# A nanobody against a bacterial acyl carrier protein

The site on this bacterial acyl carrier protein posed a mixed chemical problem. A loop and the helix after it interleaved leucines with acidic side chains and an arginine, while the nearby C-terminus was rich in glycine and alanine and offered little besides backbone. A binder had to cover the nonpolar patches without leaving charged or polar groups unpaired. All structures and binding effects described here were computed, and none was measured.

Target sequence: MKQKFIERFRESLQLEDRDIHMDDEFREYEEWDSLAYLSLIAMLDEDYDLRLEEAEFRELRTVGQVYGAATGA

Starting nanobody: QVQLQESGGGLVQAGGSLRLSCAASGISISSAYLAWYRQTPGKQRERIAIIYKDGSTSYVDSVKGRFTISRDDAKNTMYLQMNSLIPEDTAVYYCNLMRITPGGVSHFWGRGTQVTVSS

Co-folded model of the target and the binder:
Amino acid sequence: MKQKFIERFRESLQLEDRDIHMDDEFREYEEWDSLAYLSLIAMLDEDYDLRLEEAEFRELRTVGQVYGAATGA
Amino acid sequence: QVQLQESGGGLVQAGGSLRLSCAASGISISSAYLAWYRQTPGKQRERIAIIYKDGSTSYVDSVKGRFTISRDDAKNTMYLQMNSLIPEDTAVYYCNLMRITPGGVSHFWGRGTQVTVSS
């Protein structure tokens, strides 16, 4: 479950070769841009059947928080 | 203190129906993401249905067309109507309330209710 999420997260943001950790603040990645938000929202909807409003997505700061929202972990 | 309490589980024959309820206290469901999860022994809990604040819903394929999630904000309760039950639906069913605030993501869980579908 966690490994599949990390792979989808990495793929959605095109973060090849980056080690991804649950306590990472993903907006601090050098690769982060304005399109990254749309990619993550789409991934959550497509892969996890979760639609988040933009204002609530803005409150998610770490990879682990996105994972918890996506899976209930 | 926040409490979620499931009810309505039990033993039912294949093809039958059950209605699960999840009553919340200590927290309002009106601004939350509400979901039902289920778990079989040896497997991780999976989300099978979610209902959003605007009343729209989403389901995993295995229950689509058979299960219906709903909410009654006035009663602070959500429901899962389960029709055309099959033995593969046998699981412990959990209600889940998720809130996203500036403090982060919070999940609140019920204790679970057993649903057993016999052939």

Residues are numbered sequentially along each chain, not by an antibody scheme. Each variant was built on the running best and compared with it.

## The target's C-terminus and the loop around R51

The first variant changed H to N at position 107 in CDR3. The histidine had hydrogen-bonded to the backbone of target G68 and rested against G72. The ranking was essentially unchanged, so the starting design remained the running best. Asparagine made the same contacts, and binder W109 gained a hydrogen bond to the G72 backbone, apparently without net benefit.

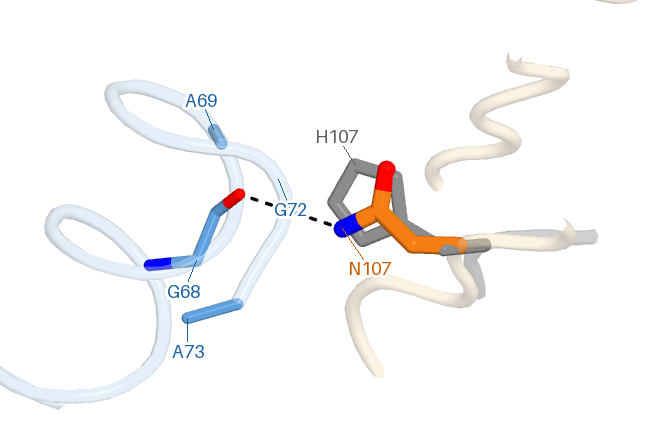
H to N at position 107 near target G68 and G72, with the old side chain in gray, the new one in orange and target residues in blue. These views use one predicted model apiece and draw its polar contacts as dashes; the text goes by what most predictions agree on, which may be fewer bonds.

The next variant combined Y to H at position 33 in CDR1 with Y to W at position 52 in CDR2. Binder Y33 had packed against target L50, L52 and E56 and hydrogen-bonded to E56 and the E53 backbone. Binder Y52 had lain along target R51, bonding to its backbone. The pair ranked far worse, and no reliable binding mode emerged. Histidine may have been too short or tryptophan too bulky, but their effects could not be separated.

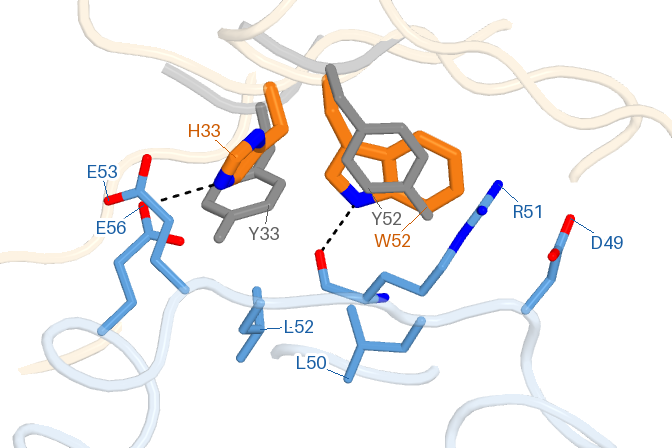
Y to H at position 33 and Y to W at position 52, with target L50, R51, L52 and E56.

Y to N at position 52 then came with P to S at position 102 in CDR3, replacing the tyrosine on target R51 and a proline that leaned on target E59. Together they were predicted to improve binding, and this variant became the running best. N52 hydrogen-bonded to the backbone of target D49 and R51 and packed against L50 and R51, while S102 only grazed E59. Binder Y33 now bonded to the R51 backbone, and binder K53 and S58 settled against target E56 and D49, respectively. A compact amide plausibly let CDR2 sit closer to the loop, although neither mutation was tested alone.

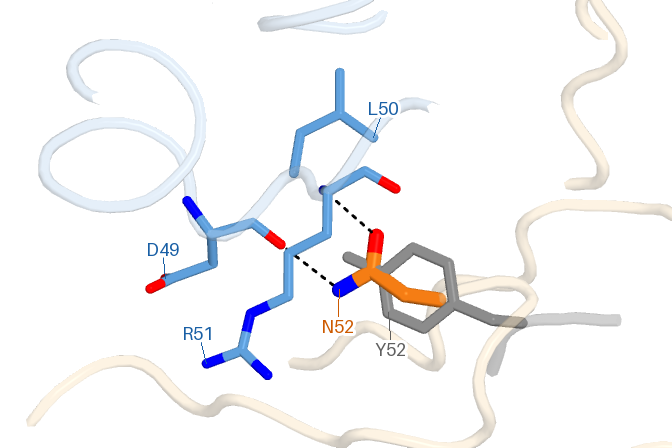
Y to N at position 52 beside target D49, L50 and R51.

S to Y at position 56 replaced a CDR2 serine that hydrogen-bonded to target R51. Predicted affinity fell sharply, and the nanobody could not be placed with confidence. Tyrosine kept a hydroxyl but carried it much farther out, so it probably missed the arginine or crowded it.

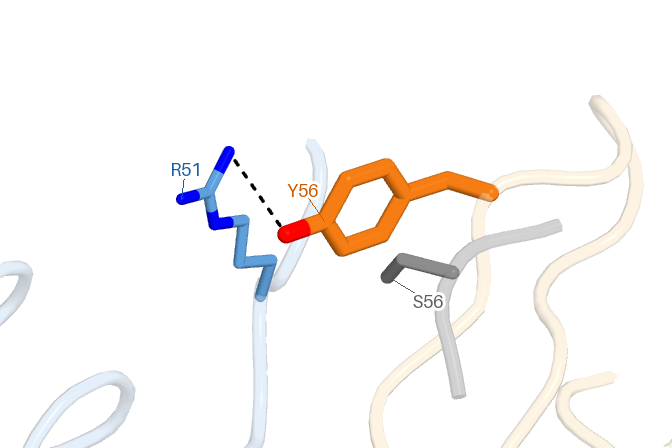
S to Y at position 56 beside target R51.

Y to F at position 33 removed only the hydroxyl from a residue that covered target L50, L52 and E56 and bonded to E56 and the R51 backbone. The mutation was predicted to be severely damaging, and the modelled complex became uncertain. Because the ring remained, the likely cause was lost hydrogen bonding, which would leave polar target groups covered but unpaired.

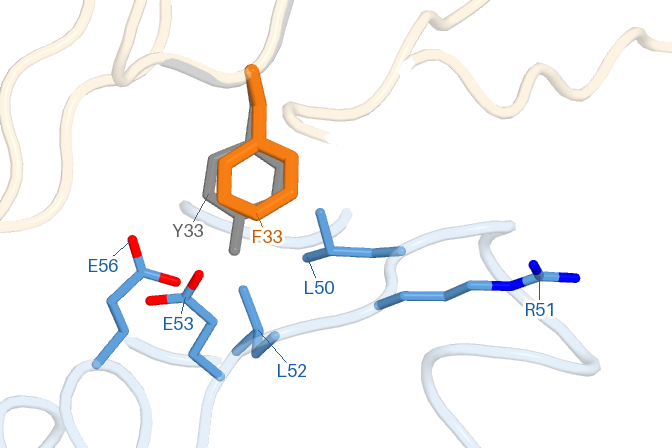
Y to F at position 33, with the variant overlaid on the earlier design's pose near target L50, R51, L52 and E56.

## CDR3 and the target's helices

I to S at position 100 altered a CDR3 residue nestled among target L52, E56, E59 and L60. This variant ranked far worse and gave no dependable pose. Isoleucine had probably filled the space between the leucines and the carbon stems of the glutamates, which a small polar serine could not do.

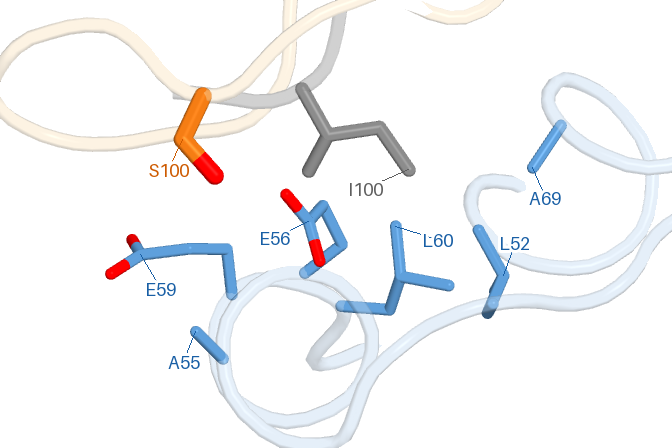
I to S at position 100 among target L52, E56, E59 and L60.

S to E at position 102 put an acid where serine had only brushed target E59. It was predicted to be tolerated, with no clear gain, and the running best kept its serine. The glutamate also made little contact with E59, and binder V105 lost its packing on target Q65. Position 102 was probably exposed enough for the like charges to stay apart.

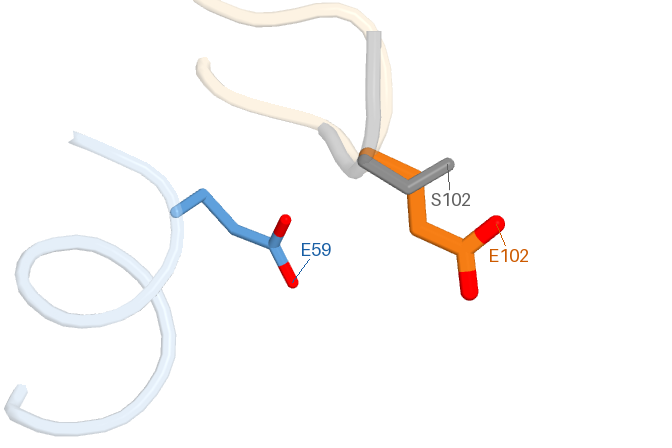
S to E at position 102 near target E59.

N to L at position 52 was paired with S to W at position 102. The asparagine had bonded to the backbone of target D49 and R51, whereas the serine lay at the fringe near E59. The combination was predicted to impair binding greatly, leaving no trustworthy model of the complex. Leucine's side chain could not form the amide's hydrogen bonds, a plausible cause, though the bulky tryptophan may have contributed.

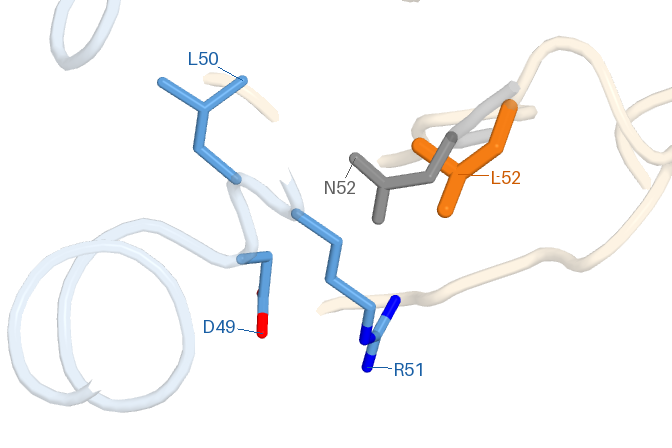
N to L at position 52 beside target D49, L50 and R51.

V to A at position 105 shortened a side chain that packed against target Q65 and A69. Predicted binding held about level, and the mutation was not carried forward. Alanine retained only the A69 contact. Elsewhere, binder R47 and D54 formed salt bridges with target D49 and R51, respectively, and binder S58 bonded to D49, while binder K53 lost its packing on target E56. Either these shifts balanced out or the Q65 contact mattered little.

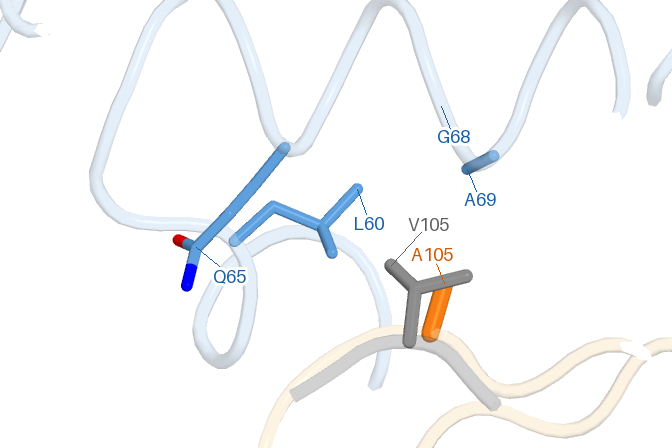
V to A at position 105 near target Q65 and A69.

M to D at position 98 changed a CDR3 methionine that rested on target L50. Predicted affinity fell steeply, with no convincing bound arrangement. A short carboxylate would both give up the packing and bring charge against a leucine, which probably explained the loss.

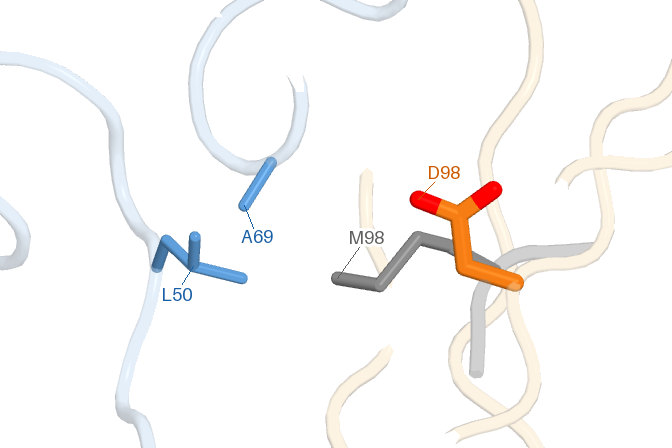
M to D at position 98, with the variant overlaid on the earlier design's pose near target L50 and A69.

## CDR1, CDR2 and the C-terminal edge

D to T at position 54 replaced a CDR2 aspartate that made only glancing contact with target R51. The variant ranked far worse, and its placement on the target was unreliable. So light a contact did not explain the result. The aspartate may have supplied a useful charge near the arginine or supported the CDR2 turn.

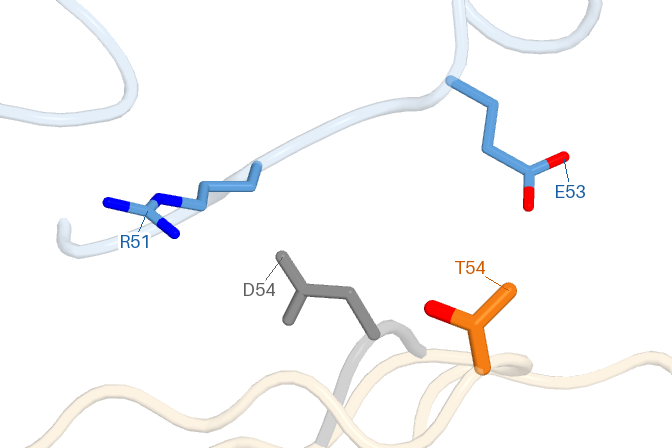
D to T at position 54 near target R51 and E53.

H to N at position 107 was tried again, now alongside N52 and S102. The histidine still bonded to the backbone of target G68 and packed against G72. This time the mutation was predicted to boost binding, and it joined the running best. N107 kept those contacts and also bonded to the backbone of target A73. Binder W109 again gained its bond to G72, and binder I50 packed against target D49. The earlier mutations may have shifted the pose enough for the amide to reach the target's last residue, so a neutral mutation could be worth retesting in a new background.

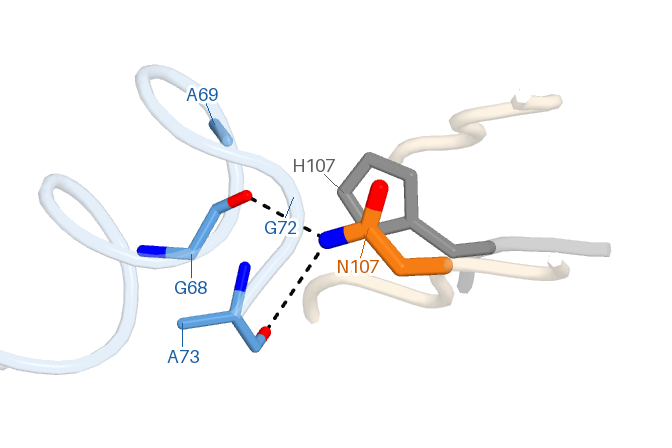
H to N at position 107 beside target G68, G72 and A73.

N to F at position 52 came with K to R at position 53. Binder N52 had bonded to the backbone of target D49 and R51, and binder K53 had packed against target E56 and formed salt bridges with E53 and E56. The pair was predicted to diminish binding substantially. Arginine kept the salt bridges but not the packing, and phenylalanine lay against D49 and R51 without hydrogen bonds. Binder Y33, S58 and M98 lost packing on target L52, D49 and L50, respectively. The missing backbone bonds seemed the likelier cause, but arginine could not be cleared.

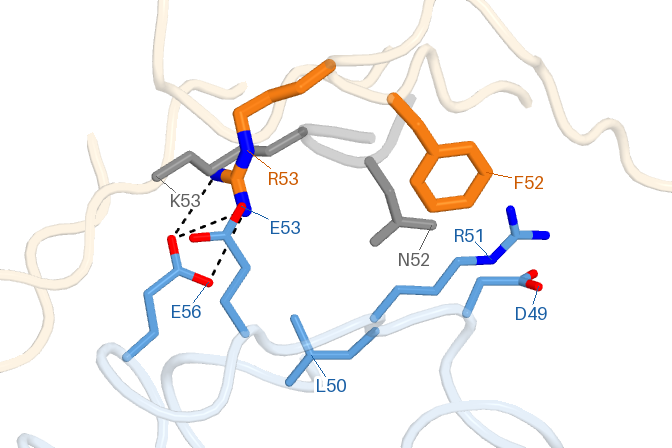
N to F at position 52 and K to R at position 53, with target D49, R51, E53 and E56.

Y to K at position 33 and K to F at position 53 changed the tyrosine on target L50, L52 and E56 and the lysine paired with target E53 and E56. This variant ranked far worse and yielded no credible pose. It removed both the ring over the leucines and the charge at position 53, and either loss might have sufficed.

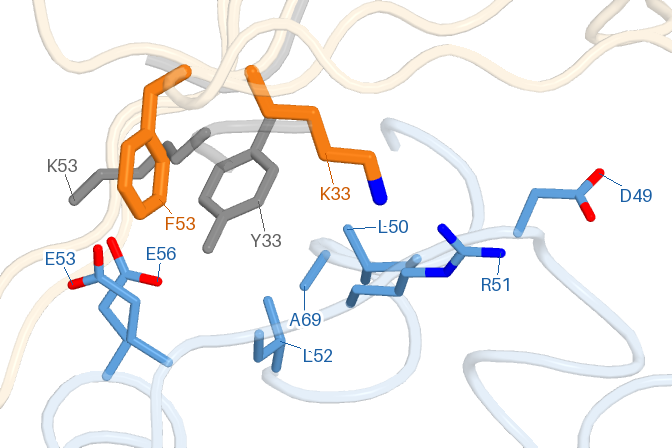
Y to K at position 33 and K to F at position 53, with the variant overlaid on the earlier design's pose near target L50, L52, E53 and E56.

S to P at position 56 was combined with N to D at position 107. The serine had bonded to target R51, and the asparagine to the backbone of target G68 and A73. Predicted affinity fell a long way. Proline merely packed against R51, aspartate scarcely reached G68 and G72, and binder W109 lost its bond to G72. Both mutations removed a side-chain hydrogen-bond donor, and aspartate would also be poorly suited to backbone carbonyls, so either could have been responsible.

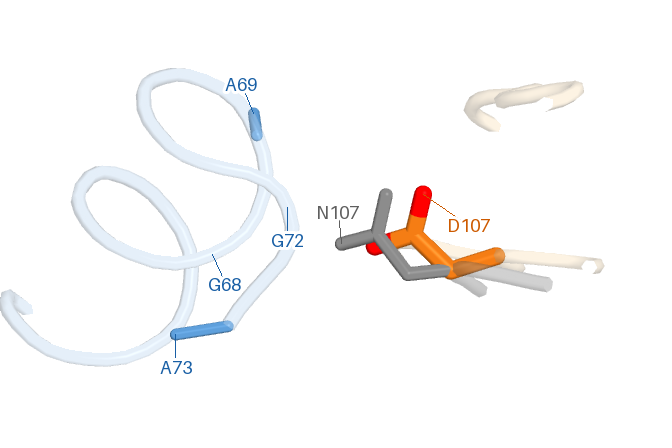
N to D at position 107 near target G68, G72 and A73.

L to P at position 34 changed a CDR1 residue that had no persistent contact with the target. It was predicted to be advantageous and became the running best. Proline made no steady contact either, but binder D54 gained a salt bridge with target R51, while binder K53 lost the one with target E53. The contacts did not clearly explain the gain. Proline may have stiffened the backbone next to binder Y33.

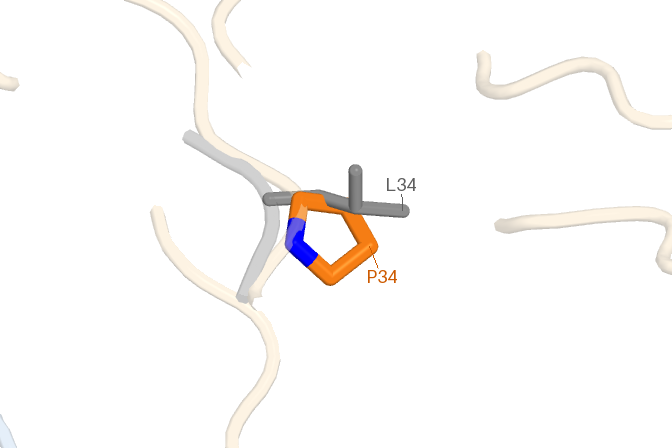
L to P at position 34, with no target residue close enough to be drawn.

## The interface as a whole

That last variant was the overall best. It carried P34, N52, S102 and N107, ranked far better than the starting design, and had a confidently predicted interface.

Final nanobody: QVQLQESGGGLVQAGGSLRLSCAASGISISSAYPAWYRQTPGKQRERIAIINKDGSTSYVDSVKGRFTISRDDAKNTMYLQMNSLIPEDTAVYYCNLMRITSGGVSNFWGRGTQVTVSS

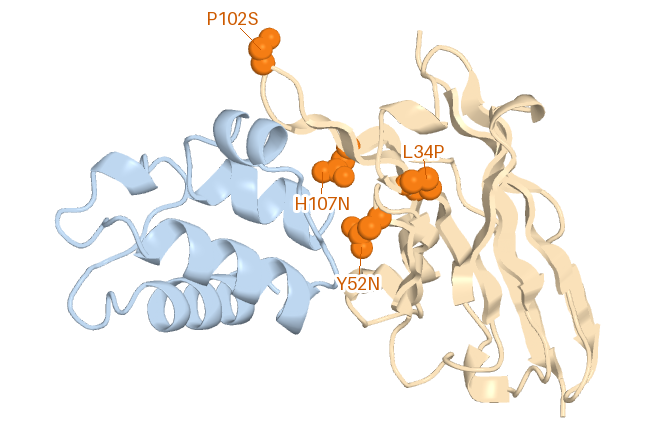
The final complex, with the target in pale blue, the binder in pale orange and side chains that differ from the start as orange spheres.

The predictions favored a nonpolar center made by binder Y33, M98 and I100 over target L50, L52, L60 and A69. Position 33 needed tyrosine's hydroxyl, which bonded to target E56, and small polar or charged replacements at 98 and 100 fared badly.

Around that center, the models favored compact polar side chains: binder N52 and N107 for exposed target backbone, and D54 and S56 for target R51. Binder K53 paired with target E56, though it was never mutated alone. Framework residues Y37, Q44, R47 and W109 of the binder also bonded to target backbone but went untested, and P34 appeared to help indirectly.

Binder positions 102 and 105 offered some freedom, accepting glutamate and alanine, respectively. The predictions argued against threonine at 54 and tyrosine at 56. Less certainly, because the evidence came from paired mutations, they also argued against leucine, phenylalanine or tryptophan at 52, proline at 56 and an acid at 107.